User: The target is a DUF4357 domain-containing protein: MDDGPEKCRAGLFHLSGRGIEATGYEAADGSFVVCRESGFSMIEVASCPKKKLRAKLIAEGKVKNGVFTEDVSFTSKSGAAGCVLGASVDGVKAWK

The starting binder is a nanobody, numbered sequentially rather than by an antibody scheme: QVQLVESGGGSVQAGGSLRLSCAASGTTVSDLNFGWFRQAPGKEREGVAALNGFFGSTYYADSVKGRFTVSLDNAKNTVYLQMNSLKPEDTALYYCAASTRRIGRLLYEEFYDYWGQGTQVTVSA

Structure prediction before any mutation:
């Protein structure tokens, strides 16, 4: 299943907020993929539920200078939104 | 190829207002993301305001929130920065910037590939 770049270019879901714009899609296995070049908030609020994952992505080089360097898969839309925005958010309402 | 021309800069007393214009050519403003940046003497250039031309989202630096408004006029293919309640610390060379990328960080100068020449804003006490 090599859908990533073409599905990301289709722009199926969009996330705006906190100075960033991001896009993503629902993969066939039920995961949610955030596309490369998406913005990633460099400001993390205390209530963010994804602090460890955010730190891991930065340490692995999958986020550089507040931008995703590659497509990244998440278990849910809410997890993806929280990670991207650095805040607690309702991912179902955040991705449009 | 996108080209940007700023205008509307000038001198004004503190508390005054100015409107900067950024006329775009080479594509429509609804196909771009825009940023306004400023650089004061001896300081790094900083993002001030941004507008997503695709969806209409707007973003502001904390230092200007509530005082500055970014907007878009499709008919004139122009982006505006309305600057109200101006302070001496707003004195800077102001730049319009544009990007064809739809995603990224809109207040970050590396997001933008097209830049105007800059227009000077001077706010006297």
């Amino acid at each position: 299943m090599d859908d990533g770049p073409e599905k990301c270019r289709a722009g199926l879901f969009h996330l705006s907020g906190r100075g960033i714009e991001a896009t993503g899609y629902e993969a066939a296995d039920g995961s949610f993929v955030v596309c490369r070049e998406s913005g990633f908030s460099m400001i993390e609020v205390a209530s963010c539920p994804k602090k460890k994952l955010r730190a891991k992505l930065i340490a692995e080089g999958k986020v550089k200078n507040g931008v995703f360097t590659e497509d990244v898969s998440f278990t849910s839309k809410s997890g993806a939104a929280g990670c991207v925005l650095g805040a607690s958010v309702d991912g179902v309402k955040a991705w449009k | 190829q996108v080209q940007l021309v700023e205008s509307g800069g000038g001198s004004v007393q503190a508390g005054g207002s100015l409107r900067l214009s950024c006329a775009a050519s080479g594509t429509t403003v609804s196909d771009l993301n825009f940023g306004w940046f400023r650089q004061a003497p001896g300081k790094e250039r900083e993002g001030v305001a941004a507008l997503n031309g695709f969806f209409g989202s707007t973003y502001y630096a904390d230092s200007v929130k509530g005082r500055f408004t970014v907007s878009l006029d499709n008919a004139k293919n122009t982006v505006y920065l309305q600057m109200n309640s101006l302070k001496p610390e707003d004195t800077a060379l102001y730049y319009c910037a544009a990007s064809t990328r739809r995603i990224g960080r809109l207040l970050y100068e590396e997001f933008y590939d097209y830049w105007g020449q800059g227009t000077q804003v001077t706010v006297s006490a």

Advisor: All structures and binding changes here are computational predictions, not observations.

User: The first trial is I103F. Binder Ile103, in CDR3, touches target Glu21, Ala22, Thr23, Glu37 and Ser38. Is this a gain, a loss or neutral for binding?

Advisor: A predicted loss. Phe103 keeps the target's strand contacts but loses loop residues Glu37 and Ser38, so the ring probably fits less well.

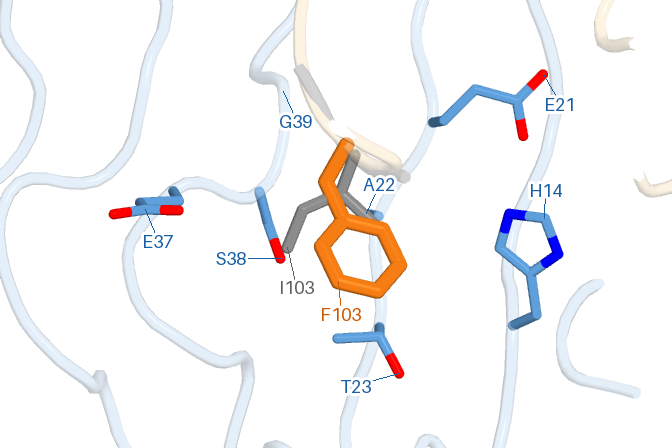
I103F near target Glu21, Glu37 and Ser38, with the old side chain gray, the new one orange and target residues blue. Here and below, any dashes link polar atoms that lie close in one sampled model; the discussion ignores those that don't recur across predictions.

User: Binder Tyr108 rests against target Asn65. Does Y108F improve recognition?

Advisor: No, predicted recognition is about the same. Phe108 has no lasting target contact, suggesting the old one contributes little. The starting design stays.

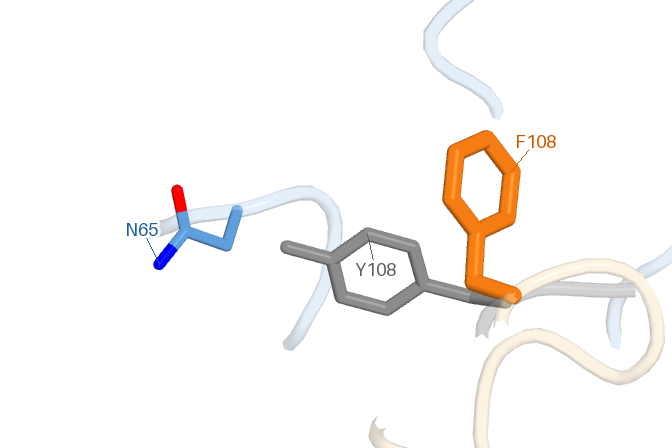
Y108F beside target Asn65.

User: Y59Q, I103N and R105F come together. Besides Ile103's contacts, binder Tyr59 hydrogen-bonds to target Gly17 and Glu21, and binder Arg105 to target Asn65. I only have budget for improvements. Does this qualify?

Advisor: It doesn't; predicted binding falls sharply. The complex cannot be modelled reliably, and no single edit can be blamed.

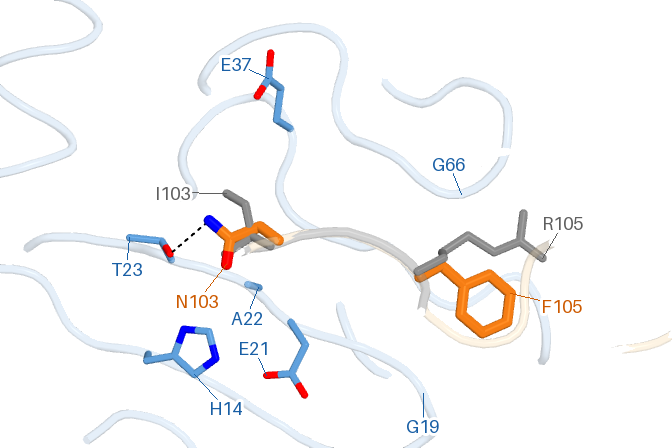
I103N and R105F near target Glu21, Glu37 and Gly66.

User: Binder Tyr59, in CDR2, also lies against target Gly19. How would Y59H change the interaction?

Advisor: It is predicted to strengthen it greatly, making this the best design so far. His59 still bonds to target Glu21, but its backbone hydrogen bond moves from target Gly17 to Gly19. Binder Ser57 gains a bond to target Ser16, while binder Ile103 leaves target Thr23. The smaller polar ring may suit this loop's backbone better.

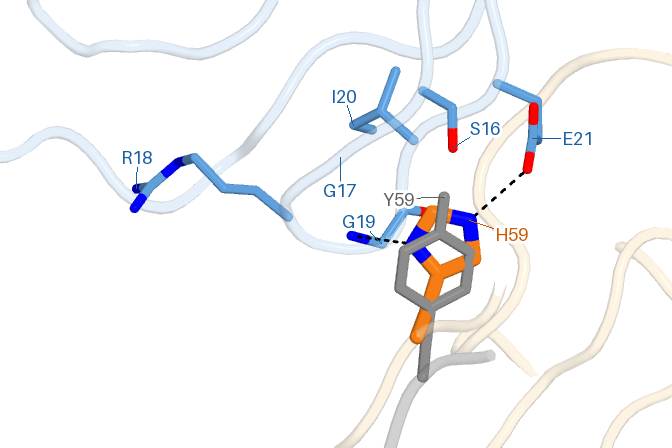
Y59H beside target Gly17, Gly19 and Glu21.

User: Binder Gly104 pairs backbone to backbone with target Glu21. Weaker or stronger with G104A?

Advisor: Much weaker in the prediction, with no dependable binding arrangement. Such close backbone pairing may leave no room for even a methyl group.

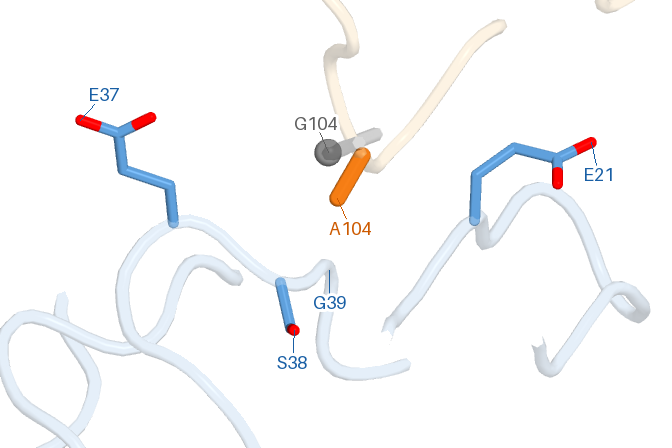
G104A laid onto the earlier design's pose, near target Glu21 and Ser38.

User: Consider R105I, L106D and L107N. Binder Arg105 contacts target Asn65 and Gly66, binder Leu106 contacts target Gly19 and Glu21, and binder Leu107 grazes that glycine. Gain, loss or neutral?

Advisor: A large predicted loss, leaving the binder's placement uncertain. Asp106 might repel target Glu21, but its effect is not isolated.

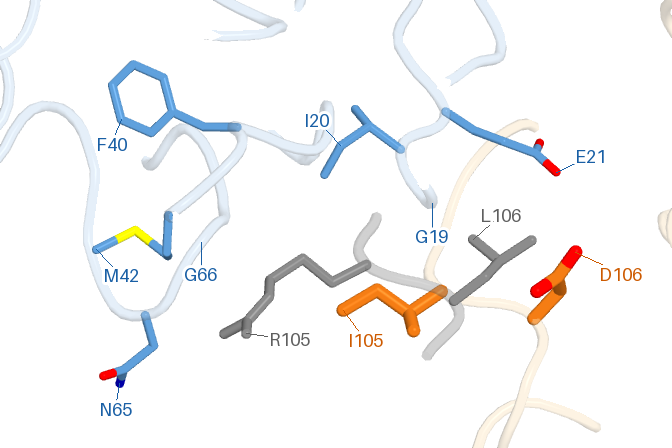
R105I and L106D near target Gly19, Glu21 and Asn65.

User: Binder Asn52 touches and hydrogen-bonds to target Glu21. Does N52E improve recognition?

Advisor: No, predicted recognition worsens greatly, and no trustworthy complex emerges. Repulsion between the two glutamates is a plausible cause.

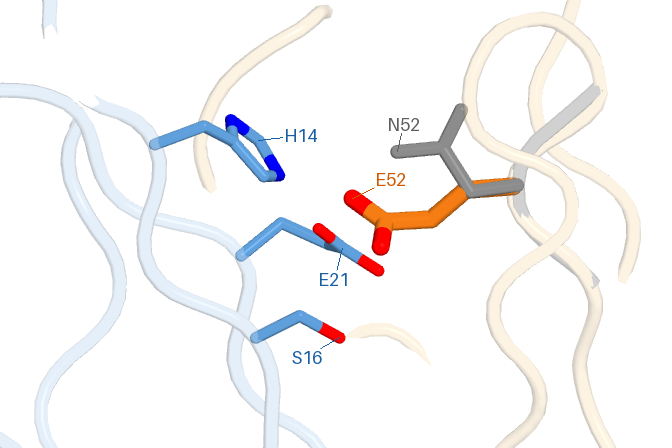
N52E laid onto the earlier design's pose, near target His14, Ser16 and Glu21.

User: G104S replaces the binder glycine paired with target Glu21. Does it qualify as an improvement?

Advisor: It doesn't; computed binding drops steeply, with no clear placement. As with alanine, the side chain probably crowds the target or disfavors a backbone shape that glycine allows.

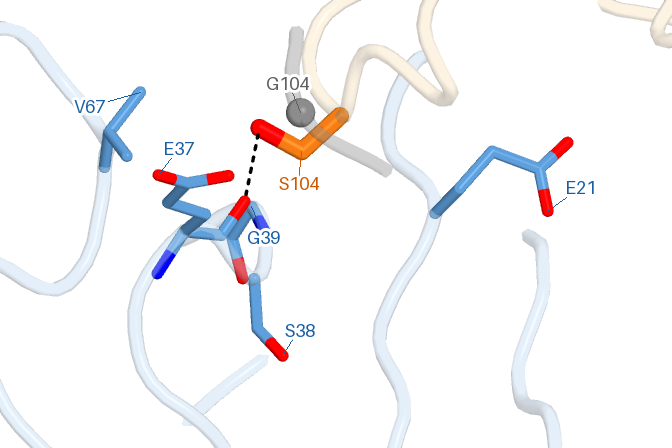
G104S near target Glu21, Ser38 and Gly39.

User: Binder Gly53 has no regular target contact, binder His59 bonds to target Gly19 and Glu21, and binder Arg105 to target Asn65. How would G53T, H59Y and R105I together change the interaction?

Advisor: They are predicted to weaken it greatly. Thr53 stays out of contact, Tyr59 bonds to the backbone of target Gly17 and Ile20 instead of Gly19, and Ile105 touches target Ile20 and Gly66 without the Asn65 bond. Undoing the histidine likely contributes, though the other edits may too.

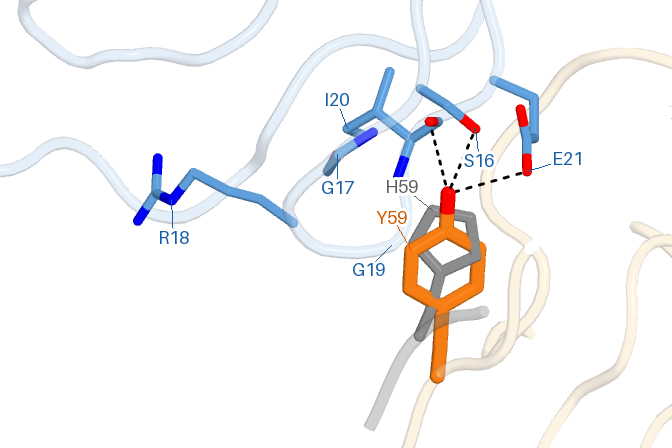
H59Y beside target Gly17, Ile20 and Glu21.

User: Binder Leu106 pairs with target Gly19's backbone and leans on Glu21. Weaker or stronger with L106H?

Advisor: Far weaker, as modelled. His106 keeps both contacts, but binder Ser57 loses target Ser16 and binder Arg105 loses target Gly66. The local contacts don't explain so large a drop.

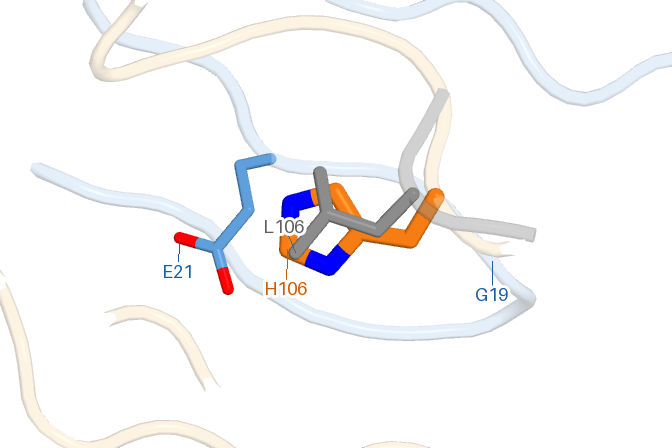
L106H beside target Gly19 and Glu21.

User: I103F, G104F and R105G alter the binder stretch that touches target Glu21, Ala22, Glu37, Ser38, Asn65 and Gly66. Gain, loss or neutral?

Advisor: A heavy predicted loss, without a reliable structure. That fits the single edits at binder positions 103 and 104, though each edit's share is unknown.

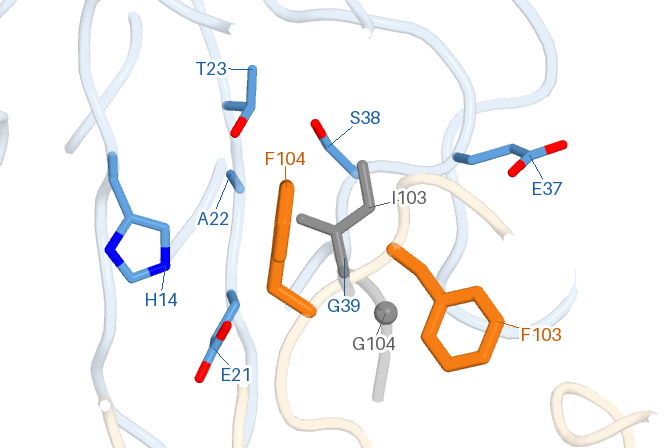
I103F and G104F near target Glu21, Glu37 and Ser38.

User: Does L106I, at the binder leucine touching target Gly19 and Glu21, improve recognition?

Advisor: Yes, predicted recognition improves, and this becomes the best design so far. Ile106 keeps those contacts and adds target Ile20. Binder Leu107 and Tyr108 engage target Gly19, the former backbone to backbone, and binder Phe55 reaches target Thr23. Binder Ser57 and Arg105 lose their bonds to target Ser16 and Asn65. Isoleucine favors an extended backbone, which may help the chains pair.

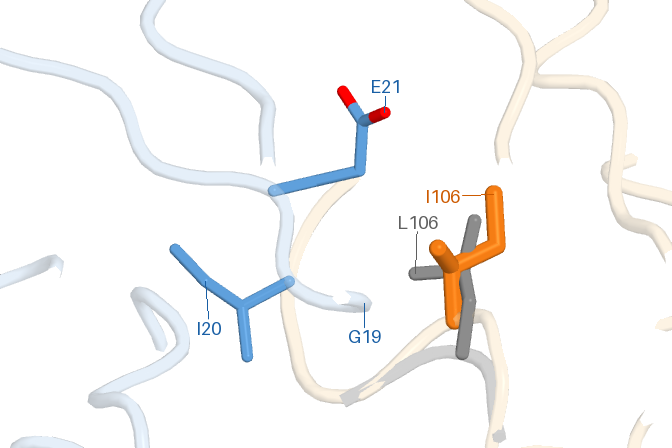
L106I beside target Gly19, Ile20 and Glu21.

User: Binder Ile103 now spans target Glu21, Ala22, Thr23, Glu37 and Ser38. Does I103G earn a place in my budget?

Advisor: It doesn't; expected binding goes far down. Gly103 only brushes the target. Some neighboring contacts appear, but binder Ile106 loses target Ile20 and binder Leu107 its bond to target Gly19. The side chain probably anchors the loop.

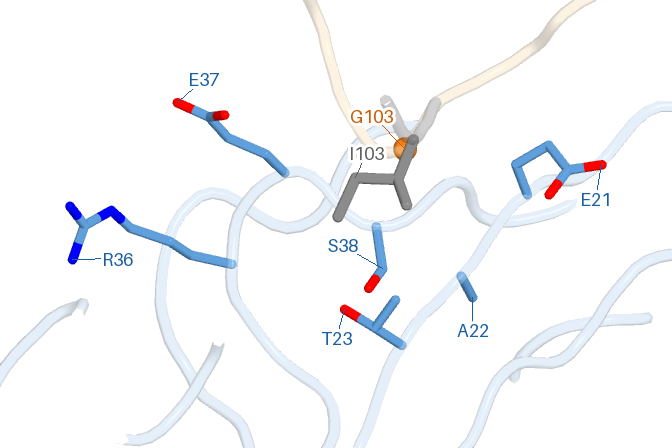
I103G near target Glu21, Thr23 and Glu37.

User: Binder Asn52 bonds to target Glu21, while binder Asn33 and Phe54 make no persistent target contact. How would N33A, N52S and F54Y change the interaction?

Advisor: They are predicted to strengthen it, and all three enter the best design so far. Ser52 only skims target Glu21, and Ala33 and Tyr54 form no stable contact. The contacts don't explain the gain, and no one edit can take the credit.

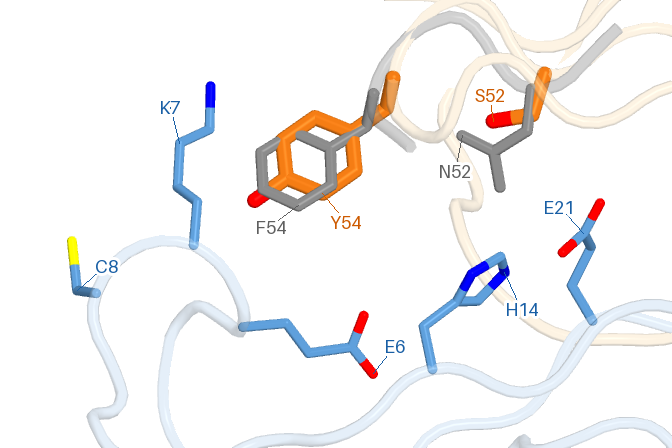
N52S and F54Y with target Glu6, His14 and Glu21.

User: Binder His59 now hydrogen-bonds to target Ser16, Glu21 and the Gly19 backbone. Weaker or stronger with H59Y alone?

Advisor: Much weaker, by prediction. Tyr59 covers the same patch and bonds to target Glu21 and Ile20, but no longer to Ser16 or Gly19. Hydrogen-bond geometry seems to matter more than bulk here.

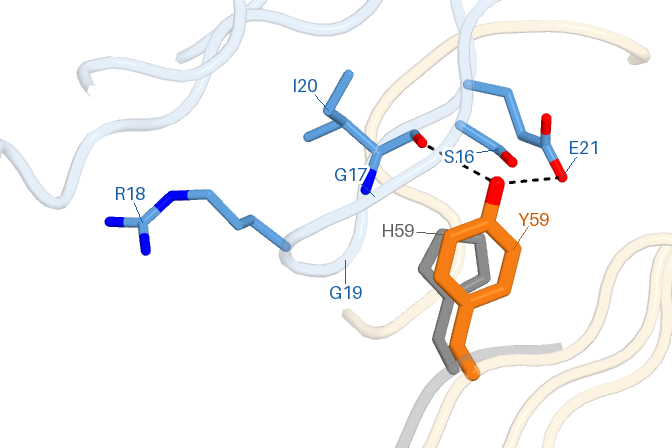
H59Y beside target Ser16, Gly19 and Glu21.

User: Binder Phe55 sits against target His14. Is F55Y a gain, a loss or neutral?

Advisor: Neutral in the prediction, so it is not kept. Tyr55 makes the same contact, suggesting the hydroxyl adds little.

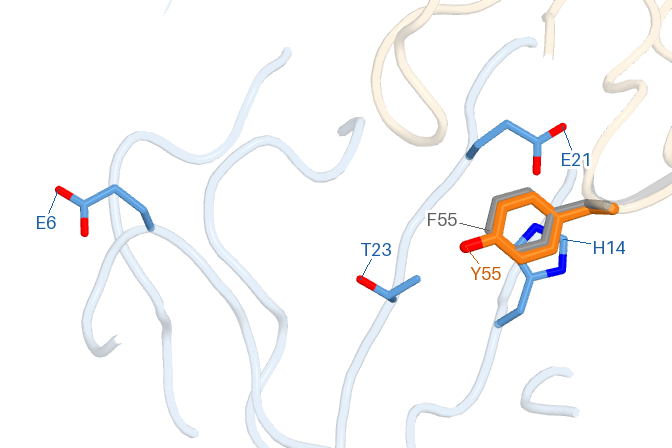
F55Y near target His14 and Thr23.

User: Binder Arg105 now lies along target Gly66 and Val67. Does R105Y improve recognition?

Advisor: No, modelled recognition worsens. Tyr105 shifts to target Gly19 and Ile20. Binder Ile106 trades packing against target Ile20 for Gly19, while binder Leu107 loses its bond to that glycine and binder Tyr108 its contact. The ring may displace its neighbors.

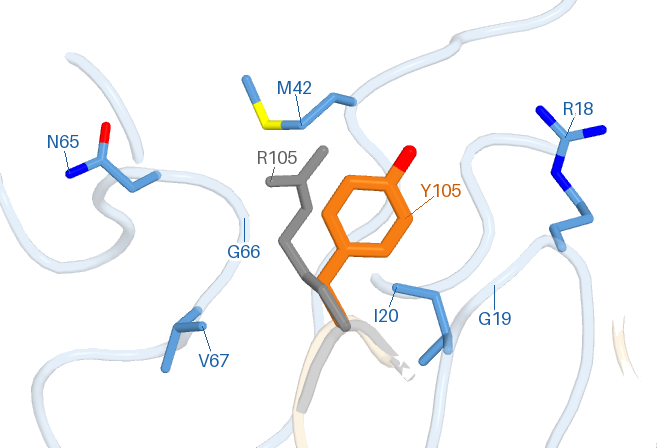
R105Y near target Gly19, Ile20, Gly66 and Val67.

User: Take Y54F, R105P and L107F. Binder Tyr54 has no steady partner, binder Arg105 touches target Gly66 and Val67, and binder Leu107 bonds to target Gly19. Does this qualify as an improvement?

Advisor: It doesn't; predicted binding is flat. Pro105 keeps the arginine's contacts, and Phe107 touches target Gly19 without the bond. Binder Ile106 shifts its packing from target Ile20 to Gly19, and binder Tyr108 from target Gly19 to Gly66. The positive charge may be dispensable, though the edits could offset each other.

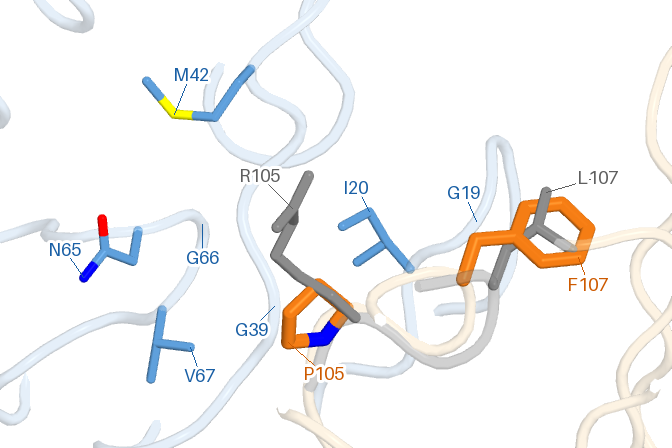
R105P and L107F near target Gly19, Gly66 and Val67.

User: Which design is best overall?

Advisor: The one carrying N33A, N52S, F54Y, Y59H and L106I. It is predicted to bind far better than the start, with a confidently modelled interface.

Its sequence is: QVQLVESGGGSVQAGGSLRLSCAASGTTVSDLAFGWFRQAPGKEREGVAALSGYFGSTHYADSVKGRFTVSLDNAKNTVYLQMNSLKPEDTALYYCAASTRRIGRILYEEFYDYWGQGTQVTVSA

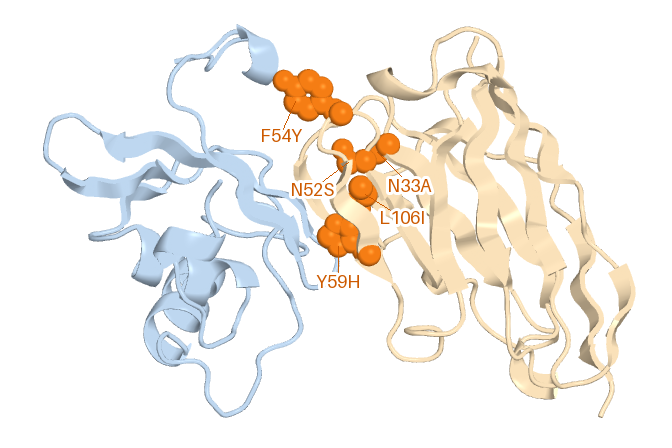
The final complex, with the target pale blue, the binder pale orange and side chains that differ from the start as orange spheres.

User: What does this target want from a binder?

Advisor: The predictions favor gripping the target's Ser16 to Thr23 stretch, largely through its backbone. In the binder's CDR2, they prefer histidine at 59, bonding to target Ser16, Gly19 and Glu21, and accept phenylalanine or tyrosine at 55 against target His14.

In CDR3, they favor a medium-sized aliphatic side chain at 103, glycine at 104 to pair with target Glu21, and isoleucine at 106 to pair with target Gly19. Binder position 105 does best when it stays against target Gly66 and Val67.

On the binder, they argue against any side chain at 104, glycine or phenylalanine at 103, tyrosine at 59 or 105, histidine at 106, and acidic residues near target Glu21, especially at 52.